Client: The target is a DUF4844 domain-containing protein from Shewanella: MHLRYLWFVVLMYLLTSCSFGEEQVLKMNDQVVTKLEVLLAEKKFIEDPVIMYPGAPDDATRISAEVIVNDLTSRILLGIVENPTKDFVLSQFKLTIGQFGSFDSEDADRALRYMERIMDILGIKSSDDLFNEWRYGFEPAENTNKSLN

The starting design is a 70-residue minibinder: MSEPAKKLGKLYQEAEVLAAEHPYNKEYLDSVIEEIVYIYSEHRNEPEVLEKNVAYVEEVLKEFKEKVSQ

The predicted pose of the binder on its target:
Amino acid sequence: MHLRYLWFVVLMYLLTSCSFGEEQVLKMNDQVVTKLEVLLAEKKFIEDPVIMYPGAPDDATRISAEVIVNDLTSRILLGIVENPTKDFVLSQFKLTIGQFGSFDSEDADRALRYMERIMDILGIKSSDDLFNEWRYGFEPAENTNKSLN
Amino acid sequence: MSEPAKKLGKLYQEAEVLAAEHPYNKEYLDSVIEEIVYIYSEHRNEPEVLEKNVAYVEEVLKEFKEKVSQ
Repeated sequence: MHLRYLWFVVLMYLLTSCSFGEEQVLKMNDQVVTKLEVLLAEKKFIEDPVIMYPGAPDDATRISAEVIVNDLTSRILLGIVENPTKDFVLSQFKLTIGQFGSFDSEDADRALRYMERIMDILGIKSSDDLFNEWRYGFEPAENTNKSLN
Repeated sequence: MSEPAKKLGKLYQEAEVLAAEHPYNKEYLDSVIEEIVYIYSEHRNEPEVLEKNVAYVEEVLKEFKEKVSQ
């Protein structure tokens, strides 16, 4: 039955990540790479009145937070050319976001704004709830069967 | 991105694939990946230094592959 191959397309997407290339493949060009390199070189976690960010509380905290975002940006630059996919980028965000658990919420939210800028540079439209779950503390996944209770 | 940085990106991806293929060696391969990221962070604007480090990482991964294929 031909309806079964439609099910197959959905199932393959869920089970094997049988990539539809174009849906998960990001458009890479020299401008994208240059914008990421510009982000990598910027001094980070300084005061930014456009977003009402007061800057990190001291220079040690600023440097620690900057190193985390720079490491993320470097991992993306190294991996994105050979693996230009949304899944790759979100996997790096997931590894990084937890490192801000010990930071003040303003600094952690600033880190998410850098990740949003990476998404904008790469044309990624959605974090698939990753940022919302982190921003608002804990929000149940779509399948709320957490064993906490 | 310089040519040696592109080579380093290919080695980064290779190390990630090896880490997935060799779960017993994952801790070691993750340390190689961290070193690749550090090399890029420190030397991305120094192509001559990057090229030497590319050669180093190539040898590290070659030796790993030889060891696991014994």

Where do they meet?

Consultant: On a mostly helical surface around target Leu77 and Leu78. From the binder's first helix, Leu8 rests on Leu78, Lys10 on Glu82, and Tyr12 on Leu78, Gly79 and Phe88. From its second, Val37 meets Arg75 and Leu78, while Tyr40 covers Ser74, Leu77 and Leu78. Two binder loop residues, Met1 and Arg44, reach target Leu77 and Leu40 respectively. All structures and binding effects here are computed, not measured.

Client: With the starting design as the reference, what does Met1Leu/Lys10Gln do?

Consultant: Predicted binding is much weaker. Leu1 keeps target Leu77 and adds Val33, and Gln10 still lies against Glu82, so the contacts don't explain the drop. Losing methionine's flexibility or lysine's charge near that glutamate might matter.

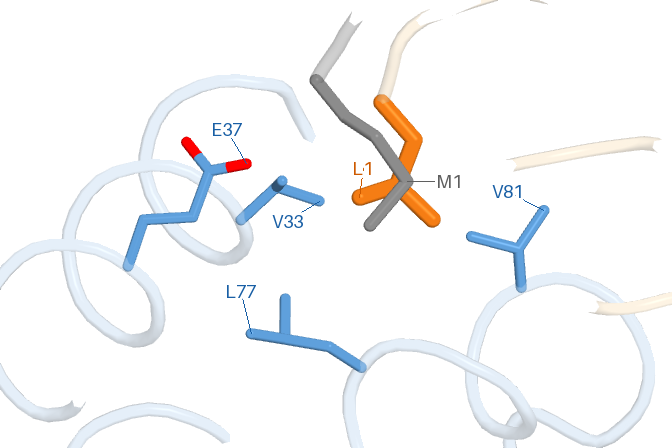
Met1Leu with target Val33, Glu37, Leu77 and Val81, showing the old side chain in gray, the new in orange and target residues in blue. Dashes in these pictures mark polar contacts in a single prediction; only those that persist from model to model count as bonds in the text.

Client: What about Ile33Gln/Arg44Leu?

Consultant: The predicted effect is negative. In the second helix, position 33 gives up a faint touch on target Arg75, while Leu44 keeps Leu40 and adds Glu37. Binder Tyr40 gains a hydrogen bond to Glu37 and contact with Leu40, but Leu8 and Lys10 let go of target Leu78 and Glu82, which may outweigh the gains.

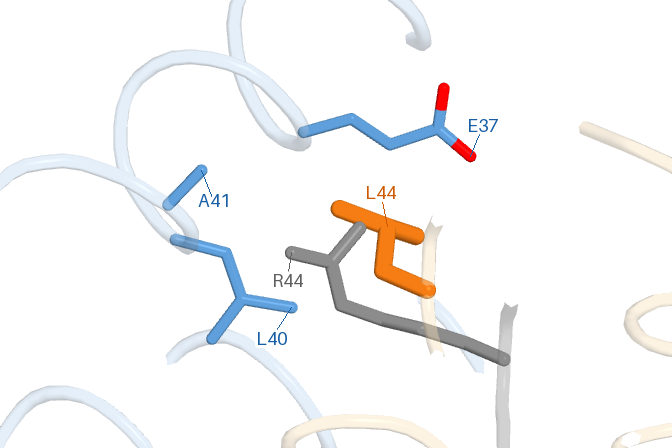
Arg44Leu beside target Glu37, Leu40 and Ala41.

Client: And Tyr12Asn/Val37Ala?

Consultant: Predicted affinity falls sharply, and the binder cannot be placed reliably. Both original side chains lie against target Leu78, so shrinking them together probably removes too much nonpolar surface, though this variant cannot divide the blame.

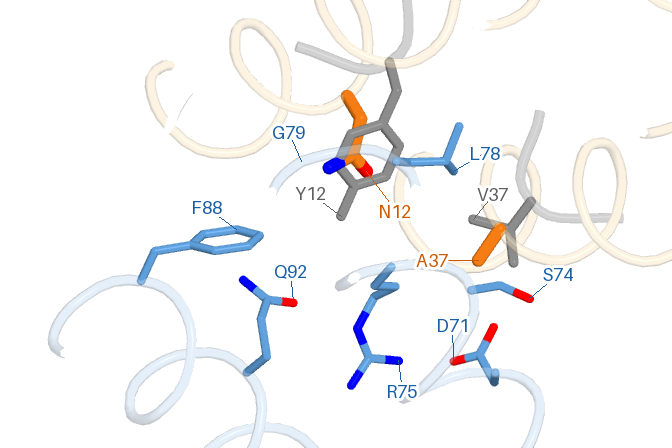
Tyr12Asn/Val37Ala with target residues including Arg75, Leu78, Gly79 and Phe88.

Client: How does Tyr12Ala/Val37Ile fare?

Consultant: It comes out far behind in the prediction. Ile37 retains target Arg75 and Leu78, but Ala12 holds none of the tyrosine's contacts. The binder shifts: Leu8 leaves target Leu78, while Met1 moves onto it and makes a backbone hydrogen bond to Glu37. The missing ring is the likelier cause.

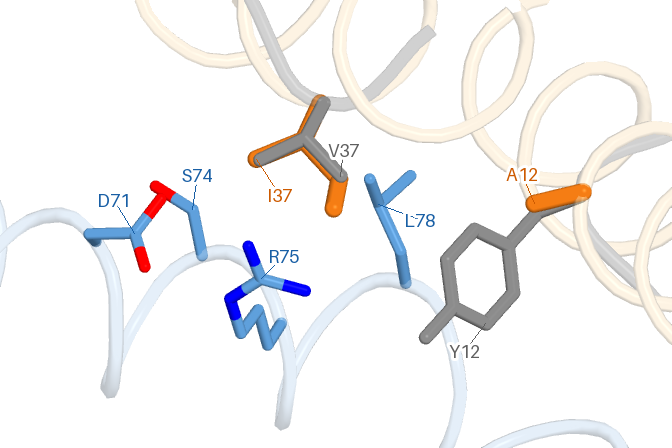
Tyr12Ala/Val37Ile near target Asp71, Ser74, Arg75 and Leu78, with the old binder laid onto the new pose.

Client: What happens with Tyr40His?

Consultant: It is predicted to weaken binding greatly. Tyrosine spans target Ser74, Leu77 and Leu78, whereas histidine yields no trustworthy arrangement. Its smaller, more polar ring is probably a poor match for the two leucines.

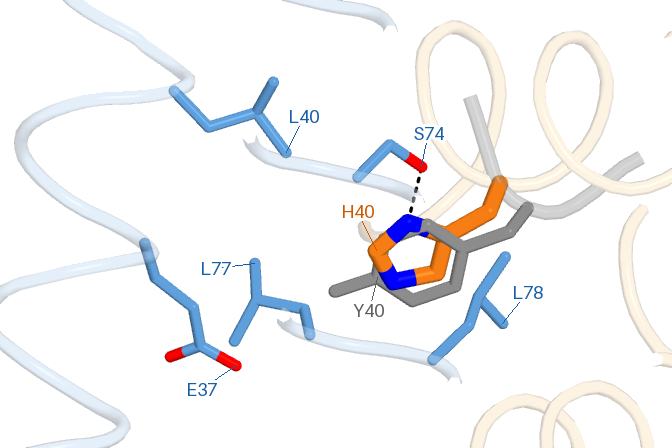
Tyr40His with target Glu37, Leu40, Ser74, Leu77 and Leu78.

Client: And Gln13Asn?

Consultant: Predicted binding is much stronger. Gln13, in the first helix, only grazes target Glu82 and Asn83. Asn13 settles against Glu82 and hydrogen-bonds to Asn83 and the backbone of Leu78, although binder Lys10 loses Glu82. Being one carbon shorter seems to put the amide where its partners are. This variant becomes the reference.

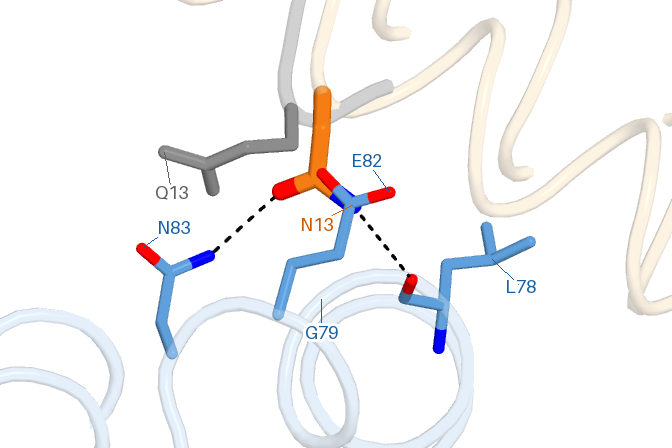
Gln13Asn beside target Leu78, Gly79, Glu82 and Asn83.

Client: What does His22Tyr/Ser41Thr do?

Consultant: Predicted affinity rises. Ser41, in the second helix, merely brushes target Ser74, while Thr41 hydrogen-bonds to it, perhaps because branching steadies the hydroxyl. Loop position 22 has no lasting target contact either way. Thr41 is the more plausible contributor, but the edits are not separated, and both join Asn13 in the reference.

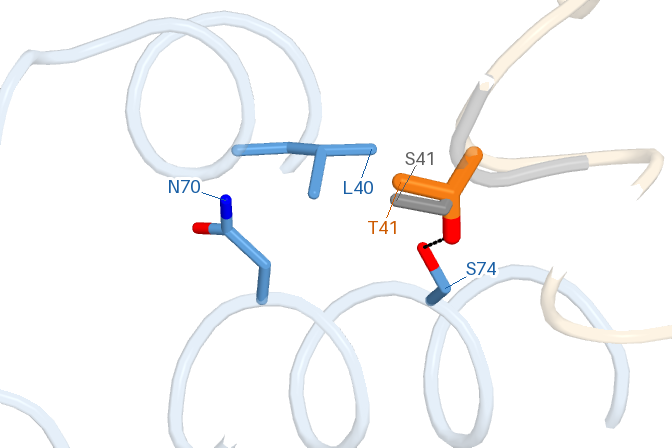
Ser41Thr with target Leu40, Asn70 and Ser74.

Client: How about Leu8Lys/Ile36Tyr?

Consultant: The predicted effect is strongly negative, with no dependable placement of the binder. In the reference, Leu8 sits on target Leu78 and Ile36, in the second helix, skims it. A charge against that leucine could be costly, as could crowding by a bulky ring.

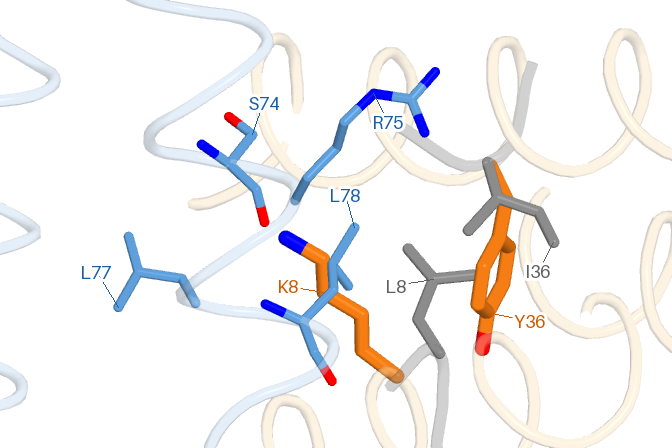
Leu8Lys/Ile36Tyr laid onto the earlier design's pose, with target Ser74, Arg75, Leu77 and Leu78.

Client: And Ala5Ser/Glu16Asp, both in the first helix?

Consultant: Predicted binding is essentially unchanged. Position 5 still just grazes target Leu78, and Asp16 drops a marginal contact with Arg75. Binder Met1 picks up Val81 and Tyr12 picks up Phe88, which it misses in this reference, while Leu8 loses Leu78. These shifts may cancel, and the edits are not kept.

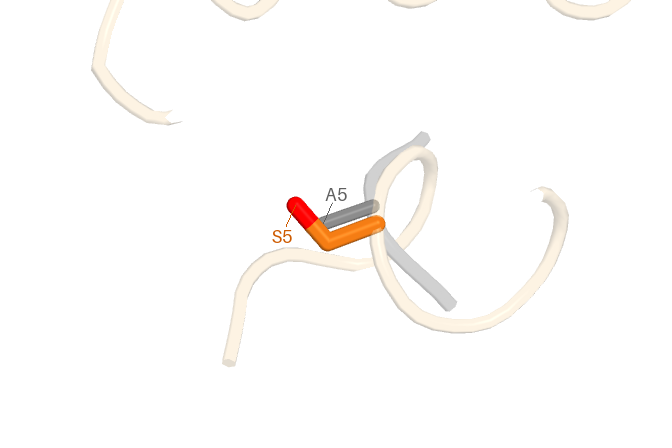
Ala5Ser, with no target residue near enough to draw.

Client: What does Tyr12Phe do?

Consultant: It comes out about level in the prediction. Phenylalanine keeps tyrosine's contacts with target Arg75, Leu78 and Gly79 and adds Phe88. That suggests the ring does the work and the hydroxyl is dispensable. The reference retains Tyr12.

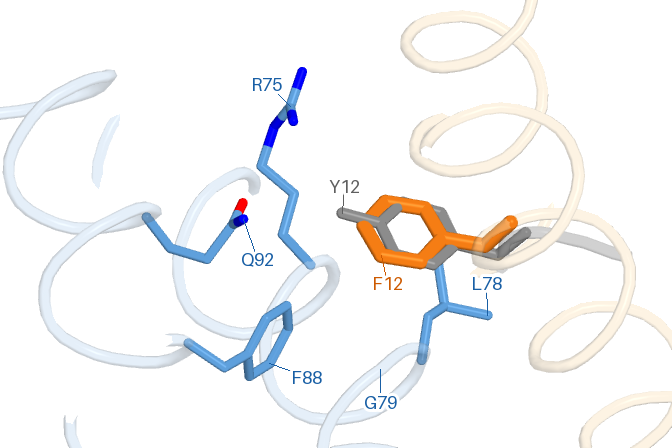
Tyr12Phe among target Arg75, Leu78, Gly79, Phe88 and Gln92.

Client: And Tyr40Ala?

Consultant: Predicted affinity falls steeply. Alanine still meets target Leu78 but loses Ser74 and Leu77. A lone methyl group apparently cannot cover the patch that the ring spans.

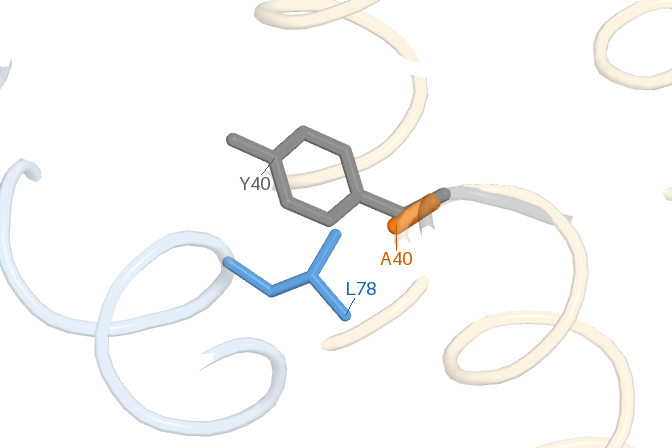
Tyr40Ala by target Leu78, with the old binder laid onto the new pose.

Client: What about Tyr40Ile?

Consultant: Predicted binding is far weaker, and tyrosine's fit over target Ser74, Leu77 and Leu78 gives way to an uncertain placement. Taken with histidine and alanine, this implies that neither a ring nor hydrophobicity alone is enough. The position seems to need tyrosine's reach and broad face.

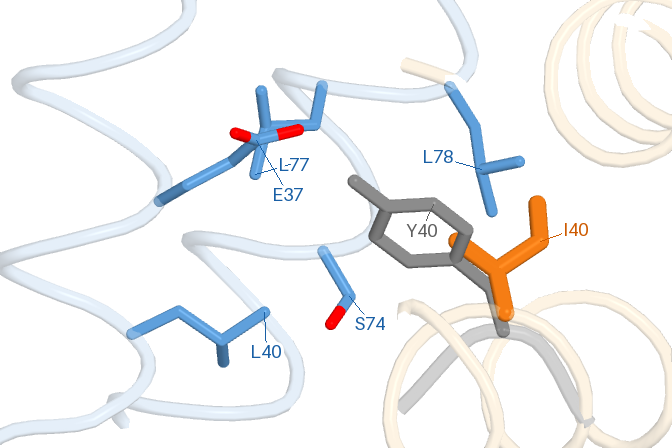
Tyr40Ile laid onto the earlier design's pose, with target residues including Ser74, Leu77 and Leu78.

Client: How does Val37Ala/Glu48Asp compare?

Consultant: It comes out behind in the prediction. Val37 fits against target Asp71, Arg75 and Leu78, which Ala37 hardly reaches. Position 48, in the third helix, has no steady target contact before or after. Binder Tyr12 gains Phe88 and a hydrogen bond to Gln92, and Tyr40 bonds to Glu37, apparently without making up the loss.

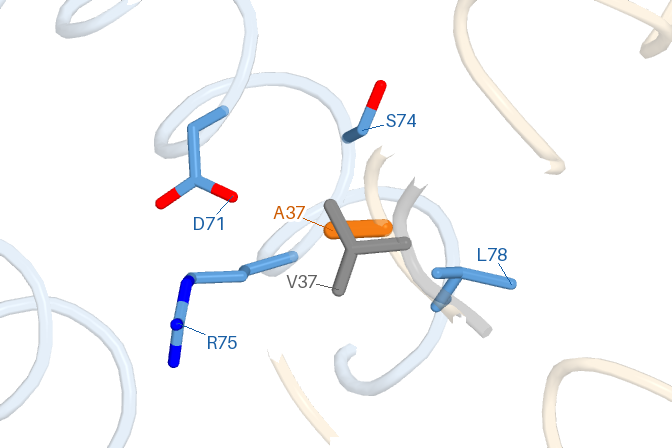
Val37Ala with target Asp71, Ser74, Arg75 and Leu78.

Client: And Val37Ala alone?

Consultant: That is also predicted to weaken binding, so the loss does not require Glu48Asp. Again alanine only skims target Asp71, Ser74, Arg75 and Leu78, while binder Tyr12 gains Phe88 and Tyr40 engages Glu37. Valine's two extra carbons probably fill space that alanine leaves empty.

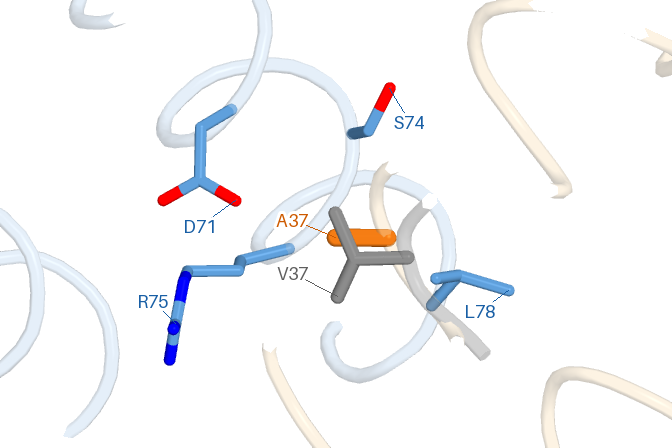
Val37Ala beside target Asp71, Ser74, Arg75 and Leu78.

Client: What happens with Met1Val?

Consultant: Predicted affinity falls. At the binder's tip, valine touches target Val33 instead of Leu77. Methionine's long, unbranched chain may suit this spot, which would fit the earlier leucine variant, although that one keeps Leu77 and carries a second edit.

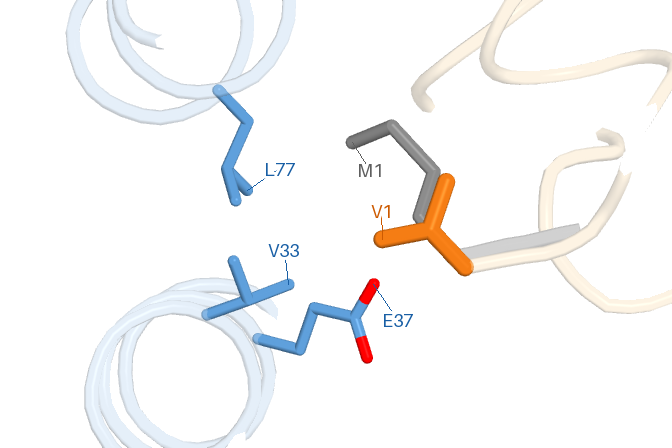
Met1Val near target Val33, Glu37 and Leu77.

Client: How about Leu8Val/Gly9Asn?

Consultant: The predicted effect is large and negative. Val8 scarcely reaches target Leu78, while Asn9 presses on it and bonds to its backbone, where glycine makes only slight contact. Binder Met1 loses Leu77, Val37 loses Leu78, and Asn13 loses its bond to Asn83. The shorter valine may leave a gap, or asparagine may wedge the first helix away.

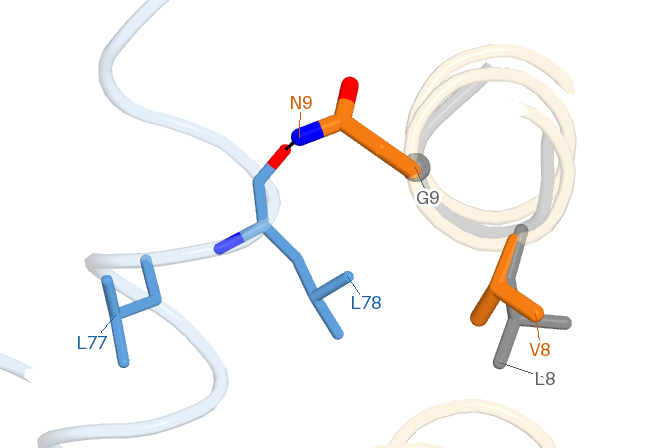
Leu8Val/Gly9Asn by target Leu77 and Leu78, with the old binder laid onto the new pose.

Client: And Val60Ile?

Consultant: Predicted affinity stays about the same. Neither side chain makes steady target contact from this third-helix position, so the extra carbon presumably matters little. The reference stands.

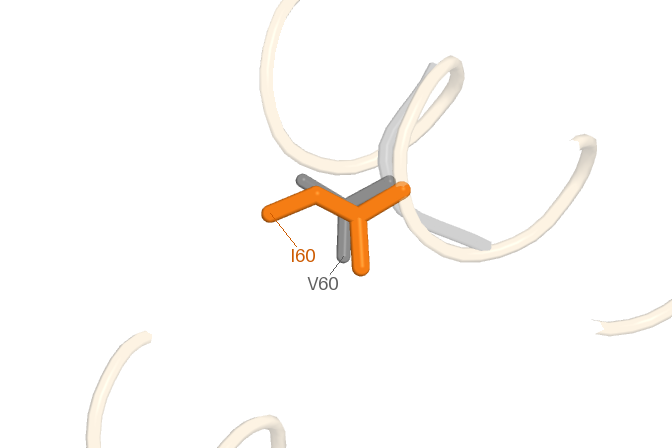
Val60Ile, with no target residue close enough to show.

Client: Which design is best overall?

Consultant: The one carrying Gln13Asn/His22Tyr/Ser41Thr, with a confidently modelled interface and much stronger predicted binding than the start: MSEPAKKLGKLYNEAEVLAAEYPYNKEYLDSVIEEIVYIYTEHRNEPEVLEKNVAYVEEVLKEFKEKVSQ

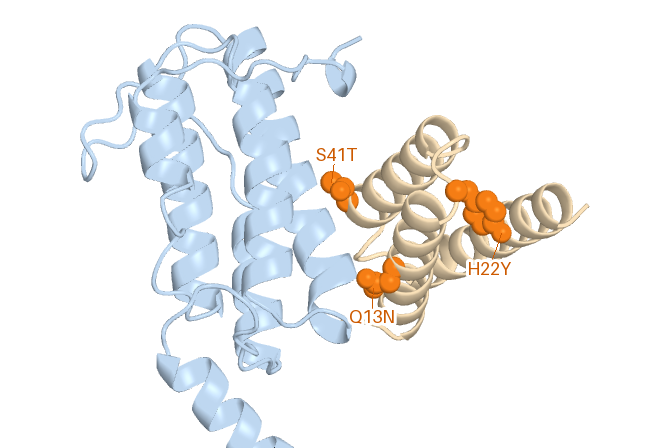
The whole final complex, with the target pale blue, the binder pale orange and side chains that differ from the start as orange spheres.

Client: So what does this target want from a binder?

Consultant: The predictions favor nonpolar cover around target Leu77 and Leu78. On the binder, that means leucine at 8, a tyrosine or phenylalanine ring at 12, valine's bulk at 37 and tyrosine at 40, with methionine at 1. Arg44 stays against target Leu40, though its own contribution is not isolated.

Around that patch they favor short polar side chains. Binder Asn13 has the clearest support, and in the final model it hydrogen-bonds to target Glu82 and Asn83. Thr41, bonded to target Ser74, probably helps too, though it arrives together with Tyr22.

They argue against shrinking the central side chains or putting histidine or isoleucine at 40. Less certainly, because the edits come in pairs, they discourage a charge at 8 and added bulk at 9 or 36. Avoid trading central packing for a new hydrogen bond, since the variants that do so come out behind in the prediction.